# Reading a nanobody interface on phosphoserine phosphatase

The surface this nanobody covers is mainly a helix on a phosphoserine phosphatase from Xanthomonadales, where charged and polar side chains surround a tryptophan. All structures and outcomes here come from computation, and nothing has been measured.

Target sequence: MNLALFDFDGTITTREMFRPFIEFAISPRRRVMGTALLAPMVLGYKLGWLSPSLMRRCAVQVGFRGVPEADAFALGEQFARKELPGVLRTQALERIQWHREQGDRIVVVSGALDVYLSHWCREHGLELLCSRLESYEGRLTGRYRGEQCVNAEKSRRVRDAYDLASYPVVYAYGDTKEDHDLLGIAQRRYFQWQEQM

Starting nanobody: QVQLVESGGGSVQPGESLRLSCQASGRTFSSLSMAWYRQAPGKQRELVARIFKDGVEVYGDSAWGRFTISRDNTRNTVYLQMTSLNVEDTAVYYCNGSRNPGAREDDADNYWGRGTQVTVSS

Backbone model:
Amino acid sequence: MNLALFDFDGTITTREMFRPFIEFAISPRRRVMGTALLAPMVLGYKLGWLSPSLMRRCAVQVGFRGVPEADAFALGEQFARKELPGVLRTQALERIQWHREQGDRIVVVSGALDVYLSHWCREHGLELLCSRLESYEGRLTGRYRGEQCVNAEKSRRVRDAYDLASYPVVYAYGDTKEDHDLLGIAQRRYFQWQEQM
Amino acid sequence: QVQLVESGGGSVQPGESLRLSCQASGRTFSSLSMAWYRQAPGKQRELVARIFKDGVEVYGDSAWGRFTISRDNTRNTVYLQMTSLNVEDTAVYYCNGSRNPGAREDDADNYWGRGTQVTVSS
Repeated sequence: MNLALFDFDGTITTREMFRPFIEFAISPRRRVMGTALLAPMVLGYKLGWLSPSLMRRCAVQVGFRGVPEADAFALGEQFARKELPGVLRTQALERIQWHREQGDRIVVVSGALDVYLSHWCREHGLELLCSRLESYEGRLTGRYRGEQCVNAEKSRRVRDAYDLASYPVVYAYGDTKEDHDLLGIAQRRYFQWQEQM
Repeated sequence: QVQLVESGGGSVQPGESLRLSCQASGRTFSSLSMAWYRQAPGKQRELVARIFKDGVEVYGDSAWGRFTISRDNTRNTVYLQMTSLNVEDTAVYYCNGSRNPGAREDDADNYWGRGTQVTVSS
């Protein structure tokens, strides 16, 4: 039994799904107000002044603060069912099935939000380490629970949840620099679907 | 170690159906992931469909909803049933057997047939 670690956005999917999910899940009223409030930050981000993590944190705060947790997960399930199938890479599905046939343990390790990605992973029988939204008394606080699952947090969570030494081979699949730490813990590394030497 | 021979290609009119067959020689057919690829003139080869040894099927975008892959391990044969054909389906169709699906196509773990021509024209 080997261990197979997959990034989601850009690796299993053809594009990043954070913004499409935000646009799908946010009420029209919040979208209008959020667009106005975040416009200066979007400009700063496009000019390279703001990090993707900061932008995601702000978008989550504006979009989800006070939203009932059950409602967010229900919208996440609809999004996963309606929108994700059209953006899956056939190559990724082939590779996941190959790992299943070998009896490998397969884990999705992603900065994507639990509110939608958890549904997709459950339906496909995949283990998941991802960014989670904080809730209090049944409502989202607008904050992440702990760190976003990106960069070094990806490898840290994998090492915390899995004993890497117990697997004959660790495979890792990623497509951006946020995956470099994840790829670094594997013996078989695939960047943008090309095996790294 | 494995030879793959495609058959069933030909010319058809738009909207018609066609069934491709691929016969494998050798003892390893049941241990391979079998697939159909196609290459239209001036385009790169693309996956049409793959069927794993446990019967799980994966379809490329161009085949979605119109094509069905199946395999018969007792006859060492894989089939591609194509329906609702259109002019864009005109291509050479290649049979593939792989021990390492989702990896490089020129890997030594891949076996390729010579291809069969499918032409859709009115």

Numbering runs sequentially along each chain, without an antibody scheme. The binder's CDR2 lies against target Glu94, Gln97, Trp98 and Glu101, while CDR3 meets Gln91, Arg95 and Trp98. Every swap is made in the binder and judged against the current lead, initially the starting design.

## Trial 1: V58A+R99H

Binder Val58 rests against target Glu94, and Arg99 makes a backbone hydrogen bond with target Trp98. According to the prediction, V58A+R99H makes the binder much worse at holding the target. No reliable pose emerges, so there are no new contacts to read. Alanine may leave a gap beside Glu94, though either swap could be responsible.

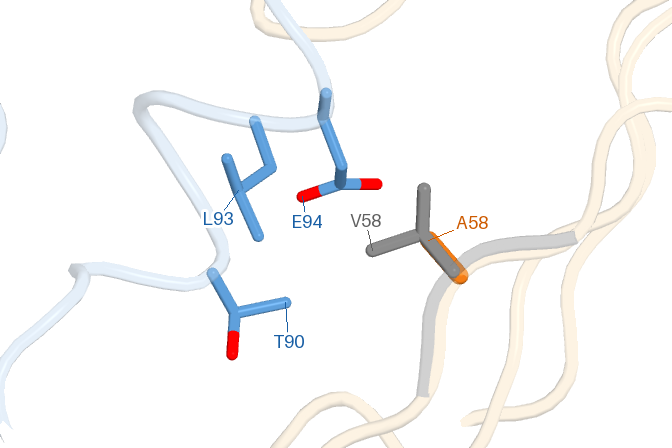
V58A overlaid on the earlier pose near Thr90, Leu93 and Glu94, with the old side chain gray, the new one orange and target residues blue. Throughout, dashed lines are the polar contacts of just the one model drawn; the description keeps to bonds found in a majority of the models.

## Trial 2: R50E+V58H

Binder Arg50 forms a salt bridge with target Glu94, which Val58 also touches. My guess from the model is that R50E+V58H greatly weakens binding. The binder cannot be placed with confidence. Turning an attraction into like-charge repulsion is a plausible cause, and histidine might add crowding.

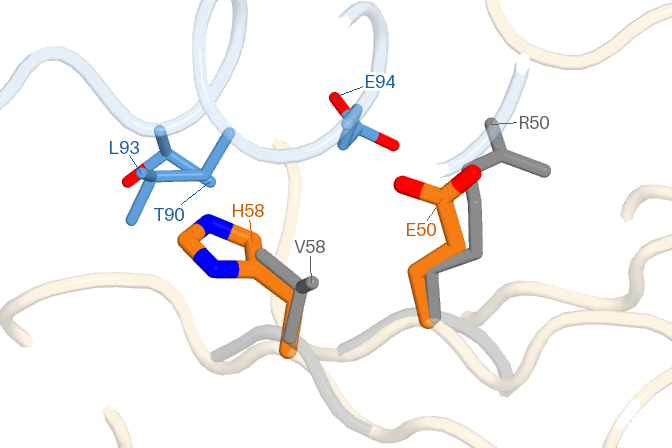
R50E+V58H overlaid near target Thr90, Leu93 and Glu94.

## Trial 3: R50G+R99K

These swaps replace the binder arginines that contact target Glu94 and Trp98. Introduced into the binder, R50G+R99K gives a predicted affinity that is severely compromised. The pose is again uncertain. Lysine keeps the charge at 99, whereas glycine cannot form a salt bridge, so I suspect position 50 more.

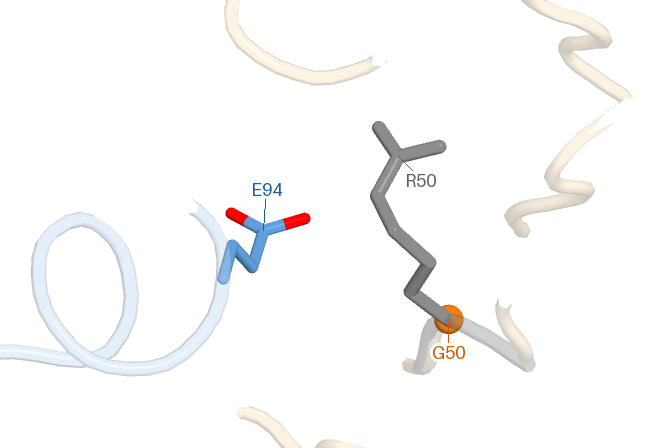
R50G overlaid beside target Glu94.

## Trial 4: V56I+E105R

Binder Val56 leans on target Gln97, while Glu105 has no lasting contact. For mutant V56I+E105R, computed target binding is sharply diminished, with no dependable pose. Isoleucine may be too large for the spot, or the charge reversal may disturb CDR3.

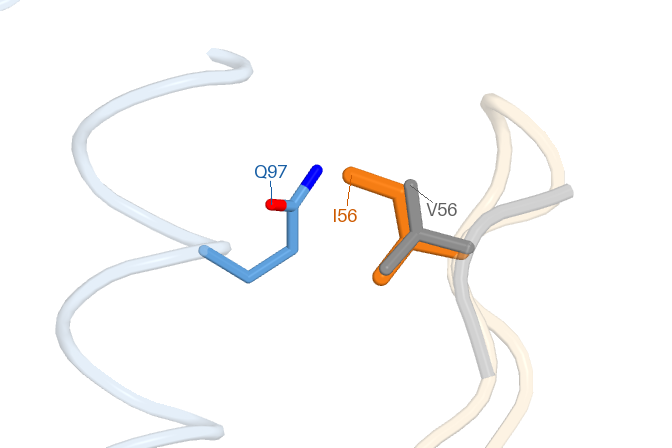
V56I overlaid beside target Gln97.

## Trial 5: F52Y+V56P

Binder Phe52 sits centrally against target Glu94, Gln97, Trp98 and Glu101, with Val56 alongside at Gln97. The prediction has F52Y+V56P holding the target far less well. No convincing complex forms in the model. The added hydroxyl may not fit, and proline could distort CDR2.

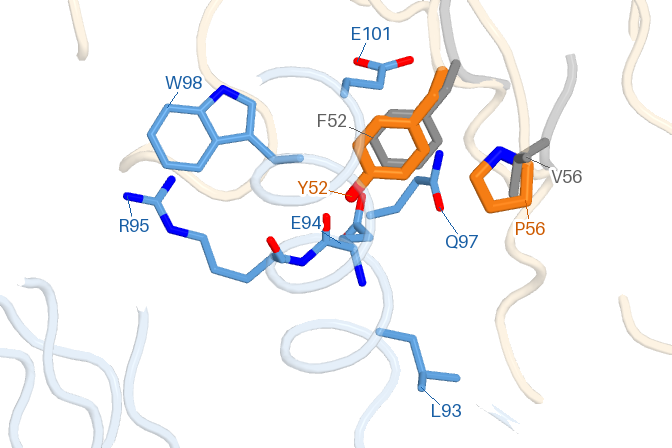
F52Y+V56P overlaid near target Glu94, Gln97, Trp98 and Glu101.

## Trial 6: F52L+P101L

Binder Phe52 and Pro101 both touch target Trp98, and Pro101 also makes a backbone hydrogen bond with Arg95. I expect F52L+P101L to weaken binding greatly. Its placement is unresolved. Leucine is hydrophobic, but offers neither phenylalanine's flat face nor proline's rigidity, and either loss could matter.

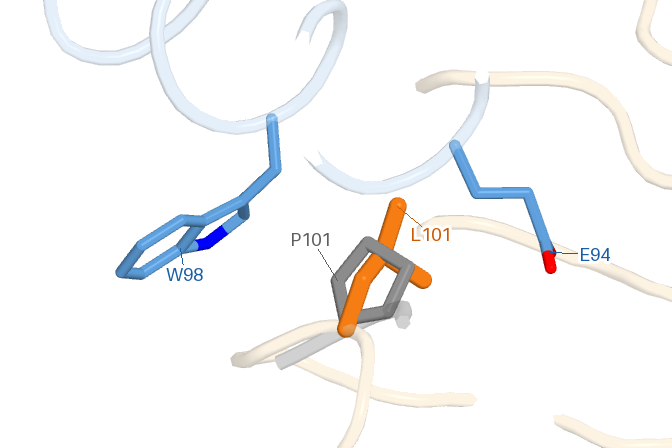
P101L overlaid near target Glu94 and Trp98.

## Trial 7: L32Y+V56P

Binder Leu32, in CDR1, makes no steady contact, while Val56 touches target Gln97. With L32Y+V56P introduced, modelled affinity is badly compromised and the pose is unreliable. Proline at 56 recurs from trial 5, which makes it a suspect without clearing Tyr32.

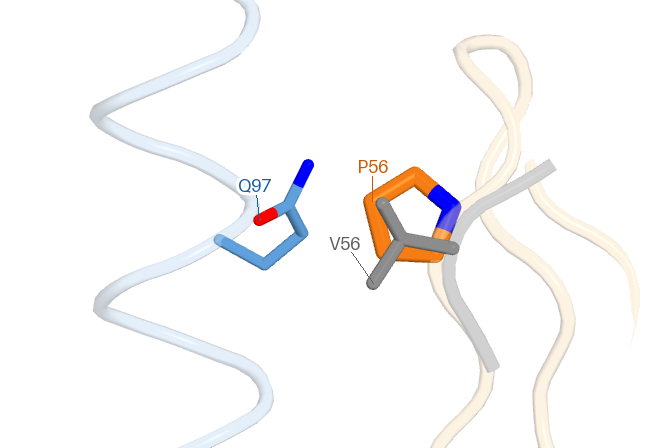
V56P overlaid beside target Gln97.

## Trial 8: E57Q+E105R

Neither binder Glu57 nor Glu105 consistently touches the target. For mutant E57Q+E105R, predicted binding is greatly diminished. There is no trustworthy pose, and the original contacts do not explain the loss.

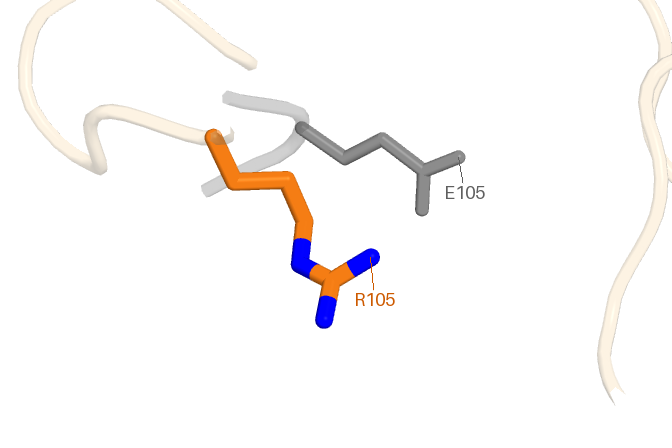
E105R, with no target residue close enough to draw.

## Trial 9: A103S+E105P

Binder Ala103 only grazes target Arg95, and Glu105 has no stable partner there. According to the prediction, A103S+E105P leaves the binder much worse at holding on. The model finds no clear placement. Proline might reshape CDR3, but such sparse contacts offer little explanation.

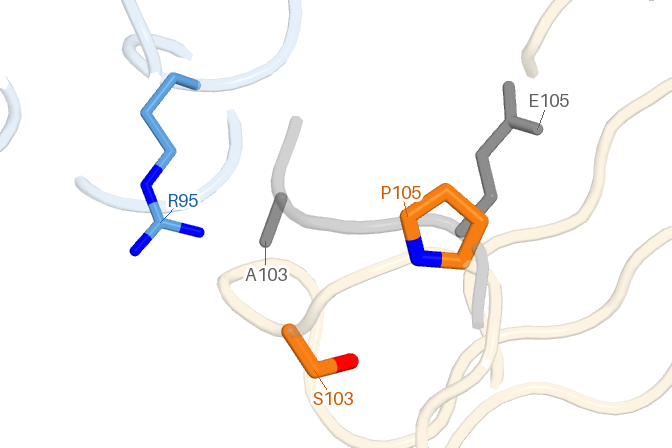
A103S+E105P overlaid near target Arg95.

## Trial 10: K53R+A103S

Binder Lys53 lies against target Glu101 and makes a backbone hydrogen bond with it, while Ala103 brushes Arg95. My computed expectation is that K53R+A103S weakens binding severely. The pose is uncertain despite the conserved charge. Arginine's broader tip or the polar Ser103 might be unwelcome.

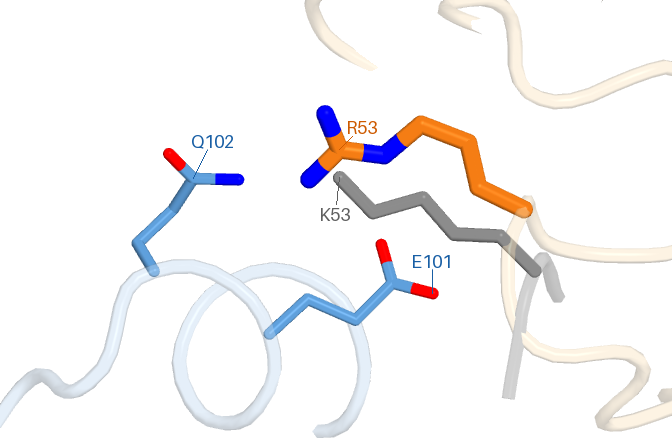
K53R near target Glu101 and Gln102.

## Trial 11: V56L+N100D

Binder Val56 contacts target Gln97, and Asn100 hydrogen-bonds to Arg95. Introducing V56L+N100D gives a heavily compromised predicted affinity, without a credible pose. Aspartate looks a natural partner for Arg95, but any benefit is invisible here. Leucine may fit poorly at 56, as isoleucine and proline may have.

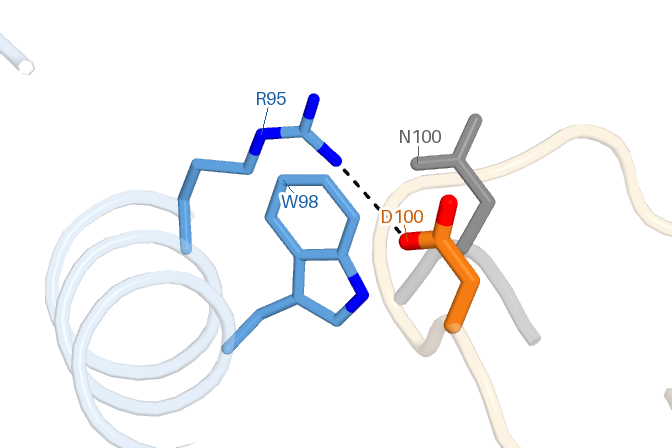
N100D near target Arg95 and Trp98.

## Trial 12: F52H+V56I

Binder Phe52 covers the middle of the target helix, and Val56 flanks it at Gln97. For mutant F52H+V56I, modelled binding is strongly diminished. No pose stands out. Histidine keeps a ring, but a smaller, more polar one that may cover Trp98 less well. Ile56 is also under suspicion.

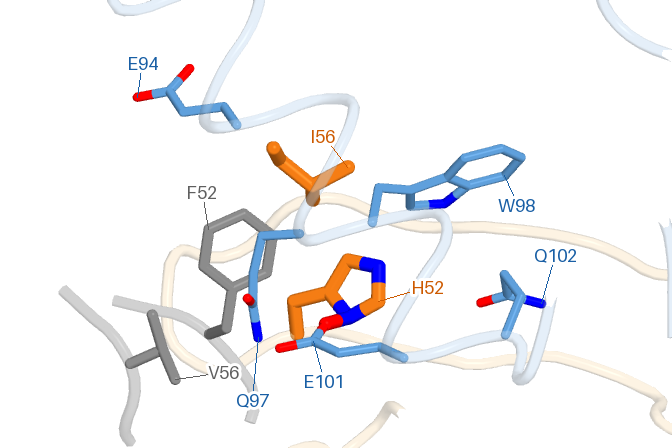
F52H+V56I near target Glu94, Gln97, Trp98 and Glu101.

## Trial 13: F52S+K53Y

Binder Phe52 and Lys53 both reach target Glu101, with Phe52 also spanning Glu94, Gln97 and Trp98. The prediction makes F52S+K53Y far worse at holding the target, and leaves its position unsettled. Losing both the central ring and a positive charge near Glu101 is a likely explanation.

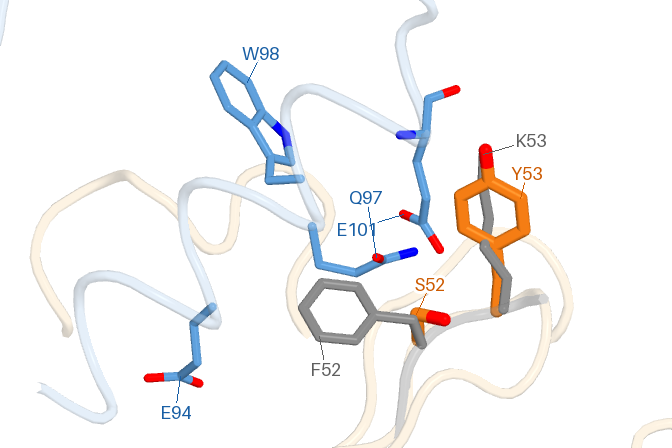
F52S+K53Y overlaid near target Glu94, Gln97, Trp98 and Glu101.

## Trial 14: D54E+P101V

Binder Asp54 hydrogen-bonds to target Gln97 but sits near the like-charged Glu101. Binder Pro101 contacts Arg95 and Trp98. My guess, going by the model, is that D54E+P101V greatly weakens binding. No firm pose results. Glutamate retains the awkward charge, while valine may loosen CDR3.

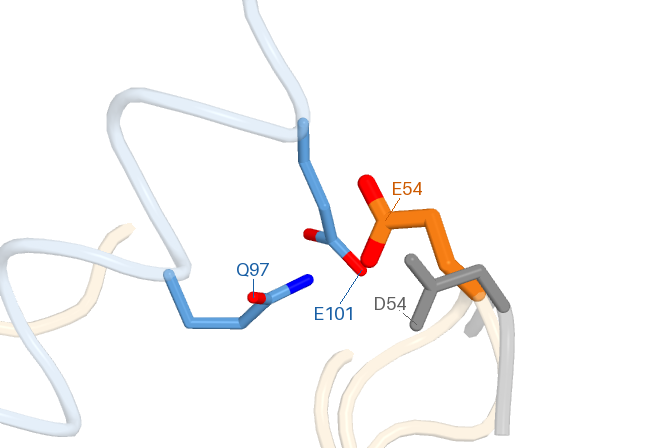
D54E overlaid near target Gln97 and Glu101.

## Trial 15: D54S+A103Y

The current lead is still the starting design, with binder Asp54 near target Gln97 and Glu101, and Ala103 skimming Arg95. Introduced into the binder, D54S+A103Y gives a predicted affinity that is improved, and this becomes the current lead.

Ser54 now hydrogen-bonds to target Glu101 through backbone and side chain, although Lys53 loses its backbone bond there. Tyr103 rests on target Tyr190, makes a backbone hydrogen bond with Gln91 and bonds to the backbone of Glu195. Relieving repulsion and reaching fresh surface probably help, but their contributions cannot be separated.

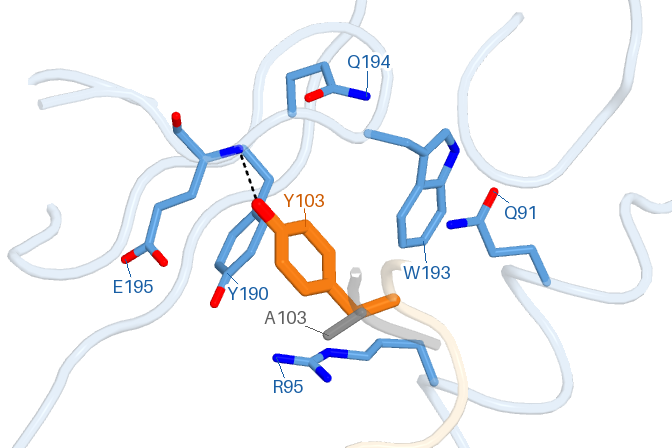
A103Y near target Gln91, Arg95, Tyr190, Trp193 and Glu195.

## Trial 16: R50F+G102R

Binder Arg50 pairs with target Glu94, and the backbone of Gly102 hydrogen-bonds to Gln91. For mutant R50F+G102R, computed binding is drastically diminished and no reliable pose remains. Phenylalanine cannot supply the salt bridge, and arginine may crowd a turn suited to glycine.

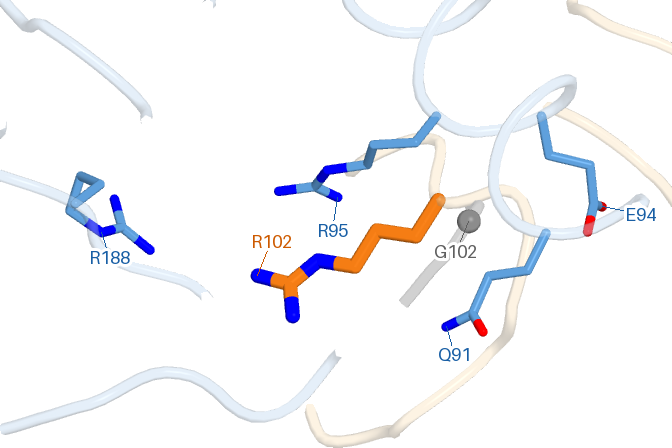
G102R overlaid near target Gln91, Glu94, Arg95 and Arg188.

## Trial 17: Y59I+N100G

Binder Tyr59 lightly touches target Thr90, and Asn100 hydrogen-bonds to Arg95. According to the prediction, Y59I+N100G makes the binder much worse at holding the target.

Ile59 still just brushes Thr90. Gly100 makes a backbone hydrogen bond with target Trp98 in place of the Arg95 bond, and binder Tyr103 loses its bonds to Gln91 and Glu195. This suggests that glycine lets CDR3 shift, though Ile59 may contribute.

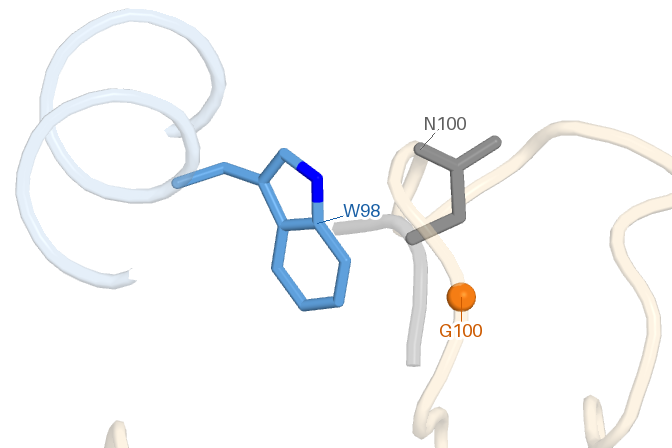
N100G beside target Trp98, with the old binder laid onto the new pose.

## Trial 18: N100S+Y103V

Binder Asn100 bonds to target Arg95, while Tyr103 contacts Gln91, Tyr190 and Glu195. My guess from the prediction is that N100S+Y103V strengthens binding, so both swaps are kept.

Ser100 preserves the hydrogen bond to Arg95 with a shorter side chain. Val103 gives up tyrosine's hydrogen bonds and nestles against target Arg95, Tyr190 and Trp193. A compact hydrophobic group plausibly suits the aromatic rings and arginine's hydrocarbon stem, though neither swap is tested alone.

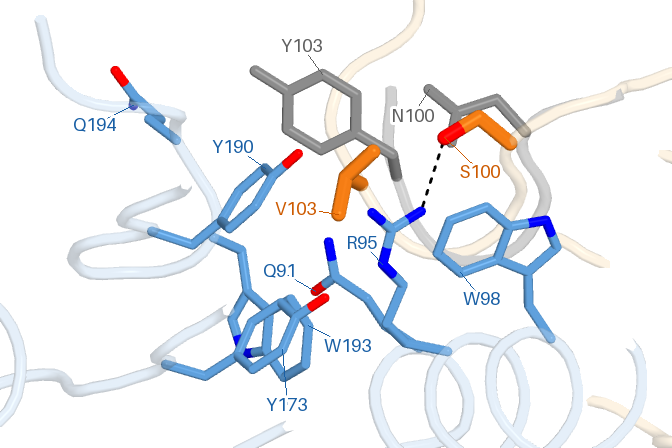
N100S+Y103V near target Arg95, Trp98, Tyr190 and Trp193.

## What the predictions favor

The best design comes from trial 18 and carries D54S+N100S+A103V relative to the start. It is predicted to bind far better than the starting nanobody, with moderate confidence in the interface.

Final sequence: QVQLVESGGGSVQPGESLRLSCQASGRTFSSLSMAWYRQAPGKQRELVARIFKSGVEVYGDSAWGRFTISRDNTRNTVYLQMTSLNVEDTAVYYCNGSRSPGVREDDADNYWGRGTQVTVSS

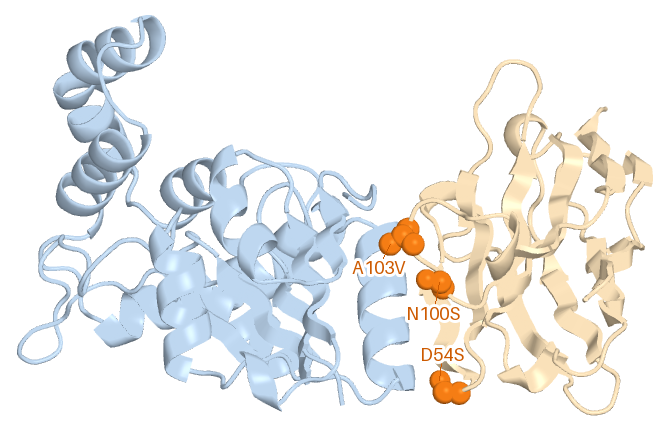
The final complex, with the target pale blue, the binder pale orange and side chains that differ from the start as orange spheres.

Along the target helix, the predictions favor binder Arg50 for the salt bridge to Glu94, supported by Leu47 and Val58, and Phe52 across the centre at Trp98. They also favor valine at 56 against Gln97, and Lys53 with a small, neutral hydrogen-bonding residue at 54 facing Glu101.

In CDR3, they favor keeping the backbone bonds of Arg99, Pro101 and Gly102 to target Trp98, Arg95 and Gln91. Position 100 suits a neutral polar side chain that bonds to Arg95, and 103 suits a hydrophobic one that reaches Tyr190, with valine also meeting Trp193.

The changes to avoid are removing the charge at 50, replacing Phe52 or Val56, keeping an acid at 54 and altering the Pro101–Gly102 turn. Because all swaps come in pairs, these remain inferences about individual positions.